# Reading the interface of a minibinder against a STAS/SEC14 domain protein

The starting design is an 85-residue minibinder that lays two helices against a STAS/SEC14 domain-containing protein from Roseivirga pacifica.

Target sequence: MKLYCYLQLKPIKQVKFVSPIGEQIKAIDPSIIQFEADNQSDLYHLKRGVEFIEESGIILLHLDALPNEKIGPLSKLLETIRRHKKSVSVIWEGEHDMLSKTISMLNPQKEYQLNKIDWEEVKNAFAASL

Starting binder sequence: QLSFQELNDMFMILQRQIRYLARKLVRAQEAKEAEAEEGEEEESEEEAEEIEEEIRELRRMLKIVKKLSRIVDKQLSRRLRALAQ

Co-folded model of the target and the binder:
Amino acid sequence: MKLYCYLQLKPIKQVKFVSPIGEQIKAIDPSIIQFEADNQSDLYHLKRGVEFIEESGIILLHLDALPNEKIGPLSKLLETIRRHKKSVSVIWEGEHDMLSKTISMLNPQKEYQLNKIDWEEVKNAFAASL
Amino acid sequence: QLSFQELNDMFMILQRQIRYLARKLVRAQEAKEAEAEEGEEEESEEEAEEIEEEIRELRRMLKIVKKLSRIVDKQLSRRLRALAQ
């Protein structure tokens, strides 16, 4: 399974309603499963994310973080990626020191800033995983 | 029967509704606290009652949407387990 995972570390009042790049992800490959969560998502929602991560071969992880926000329950998703040694590439939206340390432990194949995504490279990475 | 993609689309829509309602609930709770501070000196009972009614409705709607999300999630789990066989 191909997974795009949009994670927000924000106060609930600042959590975006939809992913800013969700339509672009759909355009490059409509078979990519999209999952969204934030650092206030309940355990039941996060268990869905864990199952998607476990069943995925390639994960595109989009991190939309404010610098002082807690990783909180989202750590369960990141630990699942680490424990299963999943192939992950990362899109950064914002800066967050503790999250950056956690992500480095996942050994991401590629890291992008949101405004500097190589969309052809992303498309080819998902296509090659078939 | 719904496809796996249709089930996931429903799950994402329900999660977005949960975020929307949670955001509105926080805003309503803040309005309640602001009104209570002002109301100790000159309280408007009608405004306070309207805010309380909105909070109750948002909580009820949140409970419903969360229950629906769990139903869809169970179907997604069954479909993923079936594919693993």

Helix 1 runs from the target's F52, past its Q34–D38 strand, to the stretch from I12 to V18. Helix 2 lies along the target's helical residues Y44, R48, E51, F52 and E55. All structures and binding outcomes here are computed predictions, not measurements. Mutations are always in the binder, and each variant is built from and compared with the best design so far.

## Variant 1

Problem: In helix 1, M12 rests on target F35 and E36, R16 touches target F17 and V18 and pairs with E36, and A22 meets target I12. What follows from M12->A + R16->T + A22->Y?

Solution: The modelled interface deteriorates. A12 makes no lasting contact, T16 only grazes target F17, and Y22 still meets target I12. Binder N8 also loses its hydrogen bond to the target's Q34 backbone. The shorter side chains probably leave the strand poorly held, though no mutation is tested alone.

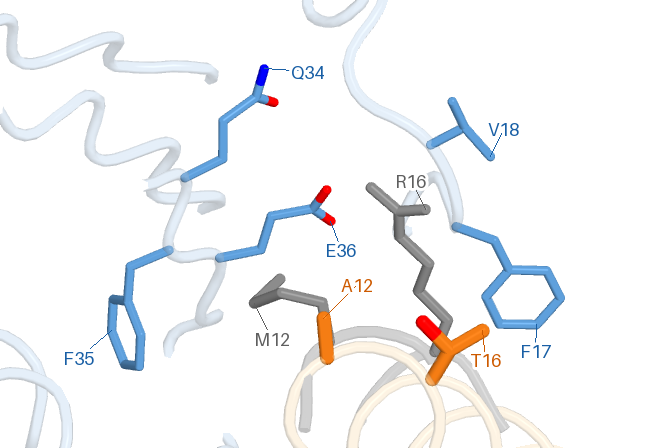
R16->T and M12->A near target F17, V18 and E36, with old side chains gray, new ones orange and target residues blue. In every panel, a dashed line is a polar contact in that particular model; the description keeps to bonds found in a majority of the models.

## Variant 2

Problem: S77, in helix 2, hydrogen-bonds to target R48 and E51. How does S77->T fare?

Solution: The score is essentially unchanged. T77 keeps only the bond to R48, suggesting that the one to E51 matters little. The starting design stays.

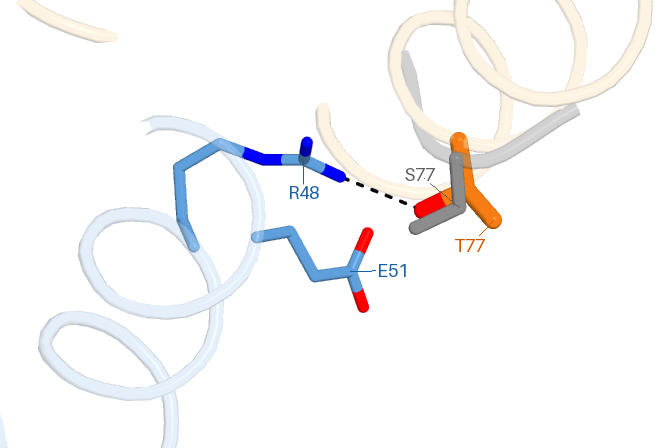
S77->T beside target R48 and E51.

## Variant 3

Problem: R16 combines contact with target F17 and V18 and a salt bridge to target E36. What does R16->F do?

Solution: This variant is inferior by the score. F16 touches F17 but loses V18 and the salt bridge. A ring apparently cannot replace arginine's combination of reach and positive charge.

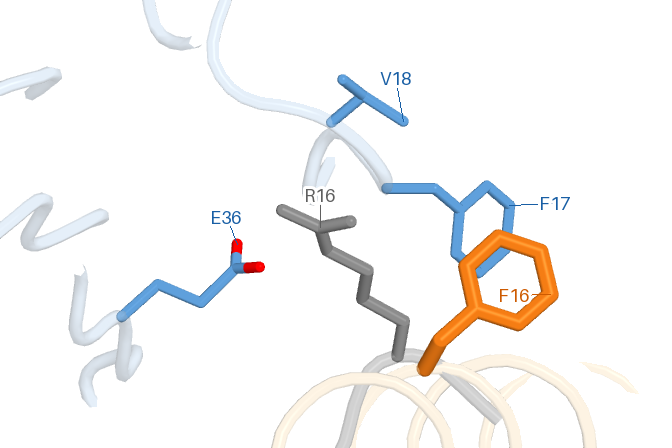
R16->F with target F17, V18 and E36.

## Variant 4

Problem: V26 sits against target I12 and K13. On helix 2, D73 hydrogen-bonds to target Y44 and forms a salt bridge with target R48. What happens with V26->R + D73->E?

Solution: The modelled interface deteriorates, and the binder shifts. R26 keeps I12, while E73 keeps the salt bridge but trades Y44 for target F52. Binder F4 leaves target M1, I33 and F52. The longer side chains may push the helices out of place, but their effects cannot be separated.

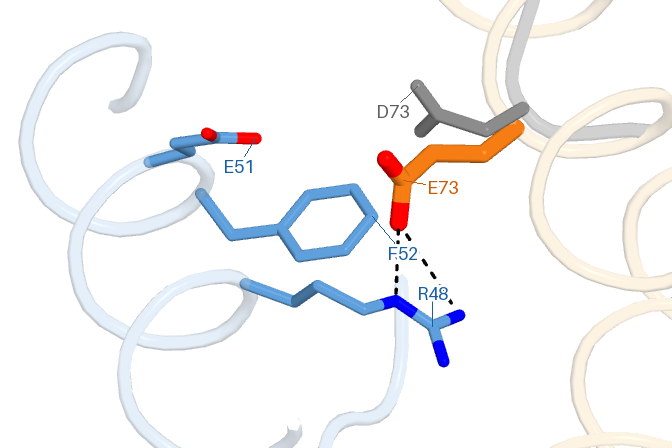
D73->E near target R48, E51 and F52, with the old binder laid onto the new pose.

## Variant 5

Problem: R16 pairs with target E36. R19 pairs with target E36 and D38, touches V15 and bonds to the A37 backbone. What is the effect of R16->W + R19->Y?

Solution: By the score, the variant is far inferior, and it cannot be placed reliably on the target. Removing both positive charges from this acidic patch is a likely cause.

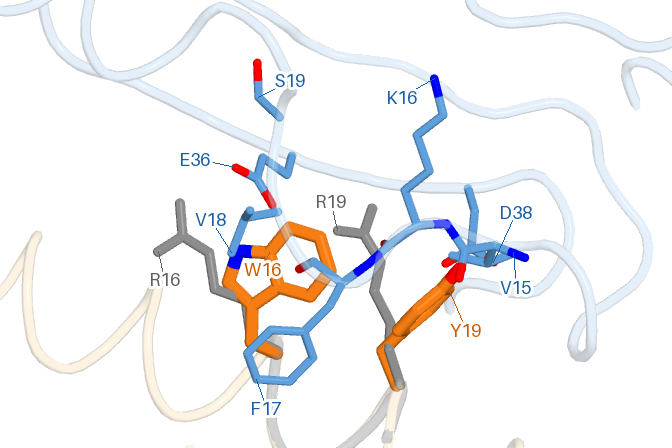
R16->W and R19->Y near target F17, E36 and D38, with the variant laid onto the earlier design's pose.

## Variant 6

Problem: Y20 leans on target F17, and R23 lies along target K13, bonding to its backbone. How does Y20->W + R23->M compare?

Solution: The modelled interface holds level, so the pair is not kept. W20 still meets F17, and M23 touches K13 without the hydrogen bond. Retained surface contact may be enough here.

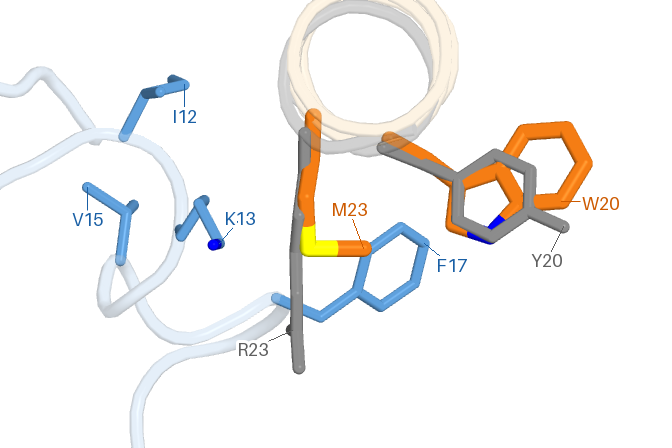
Y20->W and R23->M near target K13 and F17.

## Variant 7

Problem: E30 forms a salt bridge with target K13. What comes of E30->Q?

Solution: The score hardly moves, although Q30 has no persistent target contact. This peripheral salt bridge seems to contribute little, and the starting design remains.

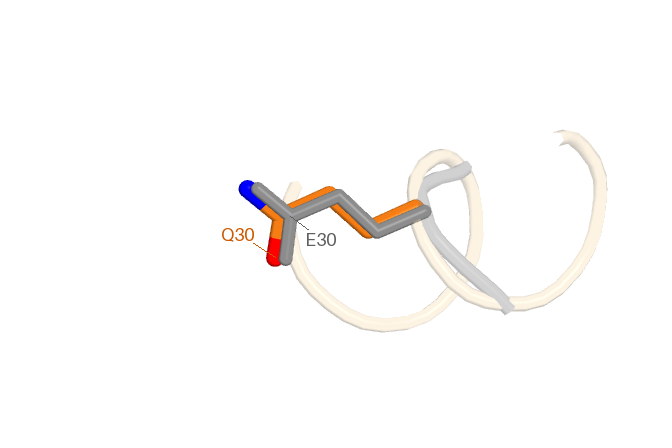
E30->Q, with the old binder laid onto the new pose and no target residue close enough to draw.

## Variant 8

Problem: M12 rests on target F35 and E36, R27 brushes target K13, and S77 bonds to target R48 and E51. What does M12->R + R27->T + S77->D bring?

Solution: The modelled interface improves, and all three mutations are carried forward. R12 hydrogen-bonds to target Q34 and pairs with E36, while binder Q5 gains bonds to the target's P30 and I32 backbone. T27 still brushes K13, and D77 sits near the like-charged E51. Another arginine at the acidic strand is a plausible explanation, but it is not isolated.

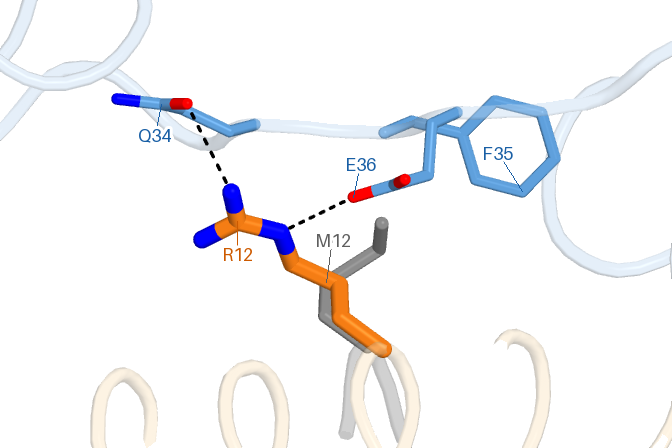
M12->R beside target Q34, F35 and E36.

## Variant 9

Problem: R19 now touches target V15 and F17 and pairs with E36 and D38. What is the result of R19->F?

Solution: The modelled interface deteriorates sharply, with no dependable binding arrangement. This single mutation points to R19 as an anchor, probably because it engages two carboxylates that a nonpolar ring cannot satisfy.

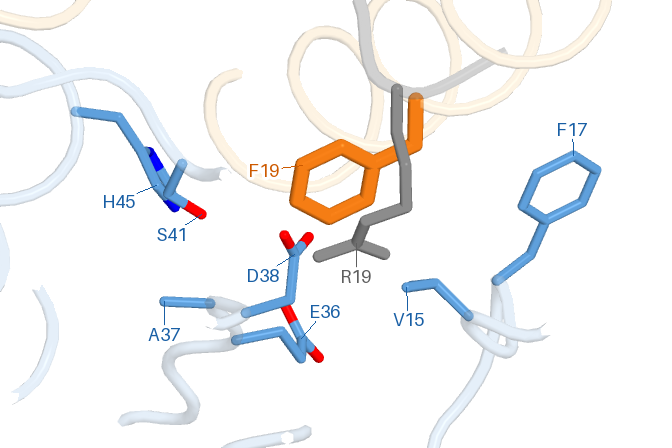
R19->F among target V15, F17, E36 and D38.

## Variant 10

Problem: In helix 2, D77 lies near target E51, and R79 has no regular target contact. How does D77->A + R79->A turn out?

Solution: It is superior by the score and becomes the best design so far. A77 lightly touches target R48 and E51, A79 stays clear, and binder L76 gains contact with target F52. Relief of charge repulsion may help, as may alanine's preference for helices; neither mutation can take sole credit.

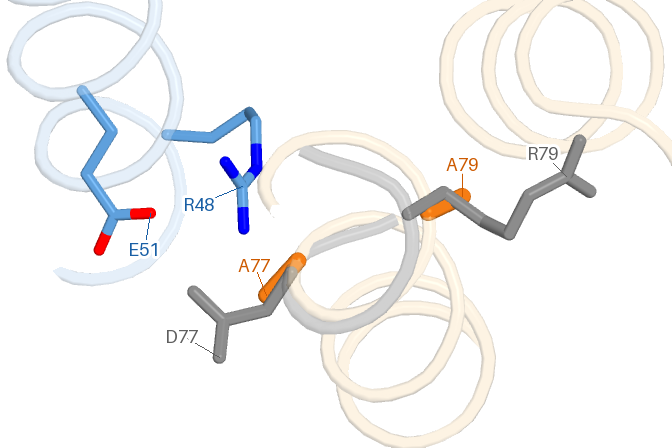
D77->A and R79->A, with target R48 and E51.

## Variant 11

Problem: F11 lies against target H45 and R48, R12 engages target Q34 and E36, and D73 holds target Y44 and R48. What follows from F11->L + R12->K + D73->I?

Solution: The variant is far inferior by the score. L11 keeps only H45, K12 scarcely reaches its partners, and I73 touches Y44 with no hydrogen bond or salt bridge. Binder Q15 also loses its bond to target H45. Loosening the hold on both R48 and the strand probably adds up.

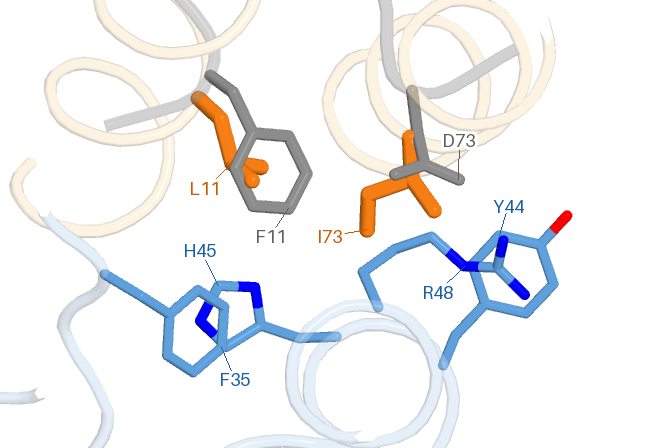
F11->L and D73->I near target Y44, H45 and R48.

## Variant 12

Problem: L76, in helix 2, nestles against target R48 and F52. What does L76->V do?

Solution: The modelled interface improves, and V76 is kept. It touches the same two residues, while binder R19 loses contact with target A37. These contacts do not explain the gain; the smaller side chain may simply fit better.

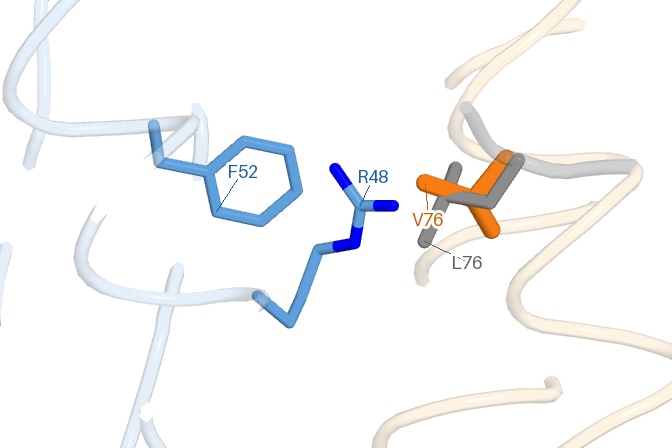
L76->V against target R48 and F52.

## Variant 13

Problem: K66 makes only slight contact with target D42. How does K66->R perform?

Solution: It ties by the score and is not adopted. R66 is just as marginal a partner for D42, so exchanging positive side chains seems to matter little here.

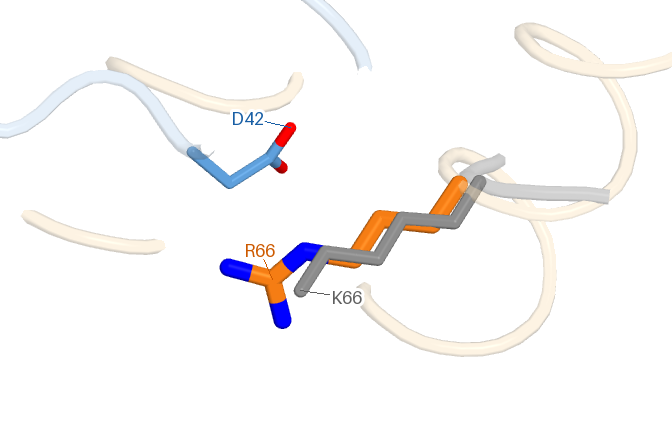
K66->R near target D42.

## Variant 14

Problem: Q15 hydrogen-bonds to target H45, R70 rests on target Y44, and A77 skims target R48 and E51. What happens with Q15->A + R70->F + A77->M?

Solution: The modelled interface deteriorates severely, and no trustworthy placement emerges. Lost contact with H45, an altered fit at Y44 or crowding by M77 could each contribute.

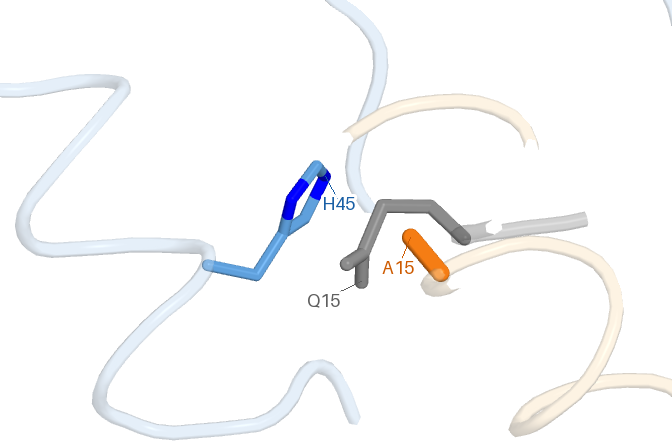
Q15->A beside target H45.

## Variant 15

Problem: Q15 both touches and hydrogen-bonds to target H45. What is the effect of Q15->D?

Solution: The score is about the same, so Q15 stays. D15 still touches H45 but loses the bond and approaches the like-charged target E36. A new salt bridge from binder K66 to target D42 may compensate.

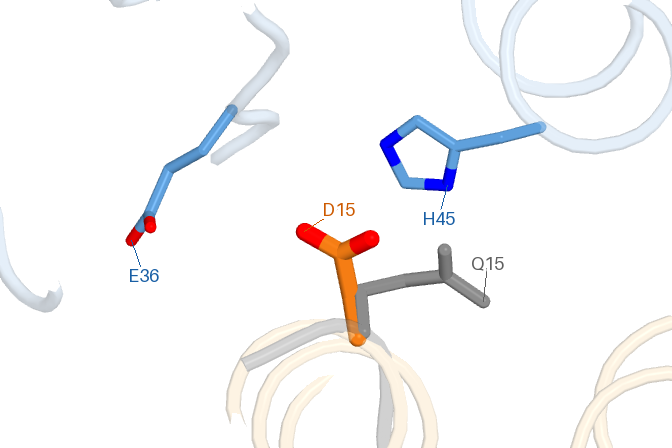
Q15->D with target E36 and H45.

## Variant 16

Problem: Q5, early in helix 1, bonds to the backbone of target loop residues P30 and S31. How does Q5->H compare?

Solution: The modelled interface is neither better nor worse, and Q5 is retained. H5 rests on S31 without either bond, suggesting that they are dispensable.

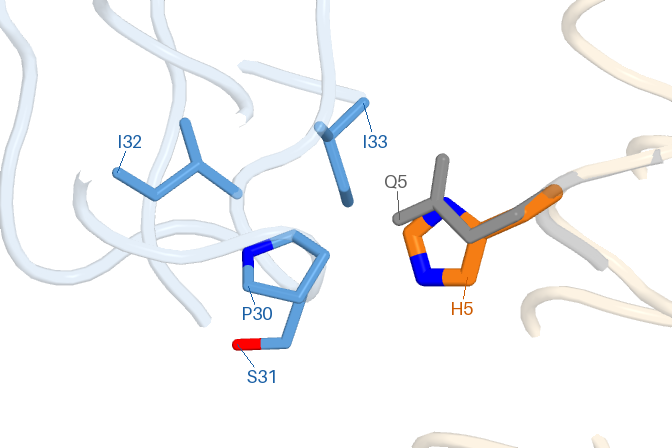
Q5->H beside target P30, S31, I32 and I33.

## Variant 17

Problem: N8 bonds to the target's Q34 backbone and touches F52, Q15 bonds to target H45, and R19 pairs with target E36 and D38. What comes of N8->Q + Q15->W + R19->Q?

Solution: The result is far inferior by the score. Q8 and W15 preserve the hydrogen bonds, but Q19 replaces both salt bridges with a hydrogen bond to D38. Binder F4 and Q5 also lose contacts. The missing charge fits the other results at position 19, though the accompanying mutations may share responsibility.

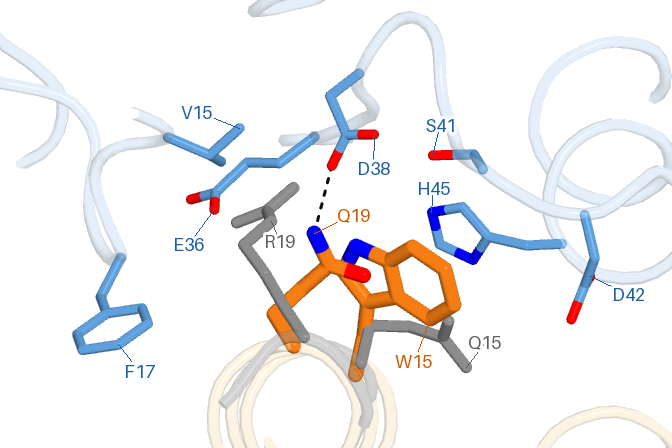
Q15->W and R19->Q near target E36, D38 and H45.

## Variant 18

Problem: E30 pairs with target K13. What does E30->D change?

Solution: By the score, very little, and E30 stays. The shorter D30 keeps the salt bridge, consistent with a tolerant position.

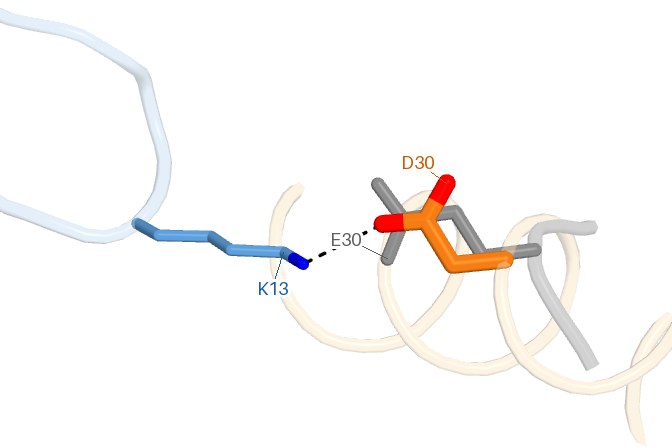
E30->D beside target K13.

## Variant 19

Problem: V26 touches target I12. How does V26->M fare?

Solution: The modelled interface is comparable, so the mutation is not kept. M26 reaches both I12 and target K13, but extra contact at this edge apparently adds little.

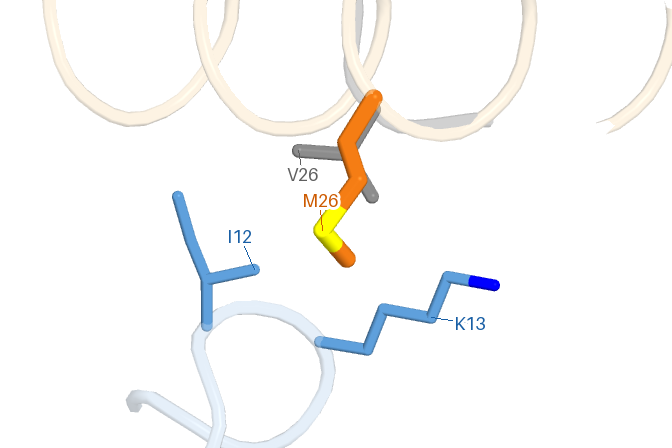
V26->M with target I12 and K13.

## What the target wants from a binder

The best design overall is variant 12, carrying M12->R + R27->T + L76->V + S77->A + R79->A. It is far superior to the start by the score, and its interface is predicted with confidence.

Final binder sequence: QLSFQELNDMFRILQRQIRYLARKLVTAQEAKEAEAEEGEEEESEEEAEEIEEEIRELRRMLKIVKKLSRIVDKQVARALRALAQ

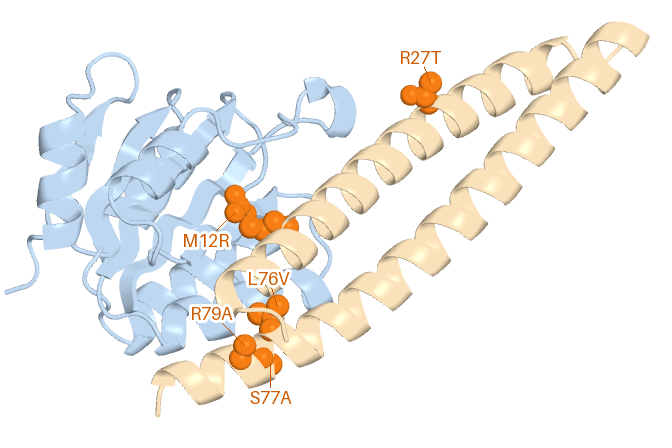
The final complex, with the target pale blue, the binder pale orange and side chains that differ from the start as orange spheres.

Above all, the predictions favor arginines facing the target's acidic E36 and D38. Single mutations support binder R19 most strongly, then R16; the evidence for R12 comes only from combinations. Aromatic replacements at 16 and 19 are best avoided.

Around target Y44, H45, R48 and F52, the favored binder offers aromatic F4 and F11, a short acidic D73 and compact nonpolar side chains at 76 and 77. Valine beats leucine at 76, while the cases for keeping F11 and D73 rest on combined mutations. Binder N8 and Q15 supply hydrogen bonds to the target's Q34 backbone and H45, although Q15's can be spared. A negative charge beside target E51 appears tolerable but is probably unhelpful.

Binder positions 5, 20, 23, 30 and 66 accept the substitutions tried, as does 26 with methionine, without predicted gain. The predictions favor preserving the charge pairing and close fit of the central interface over adding contacts at its edges.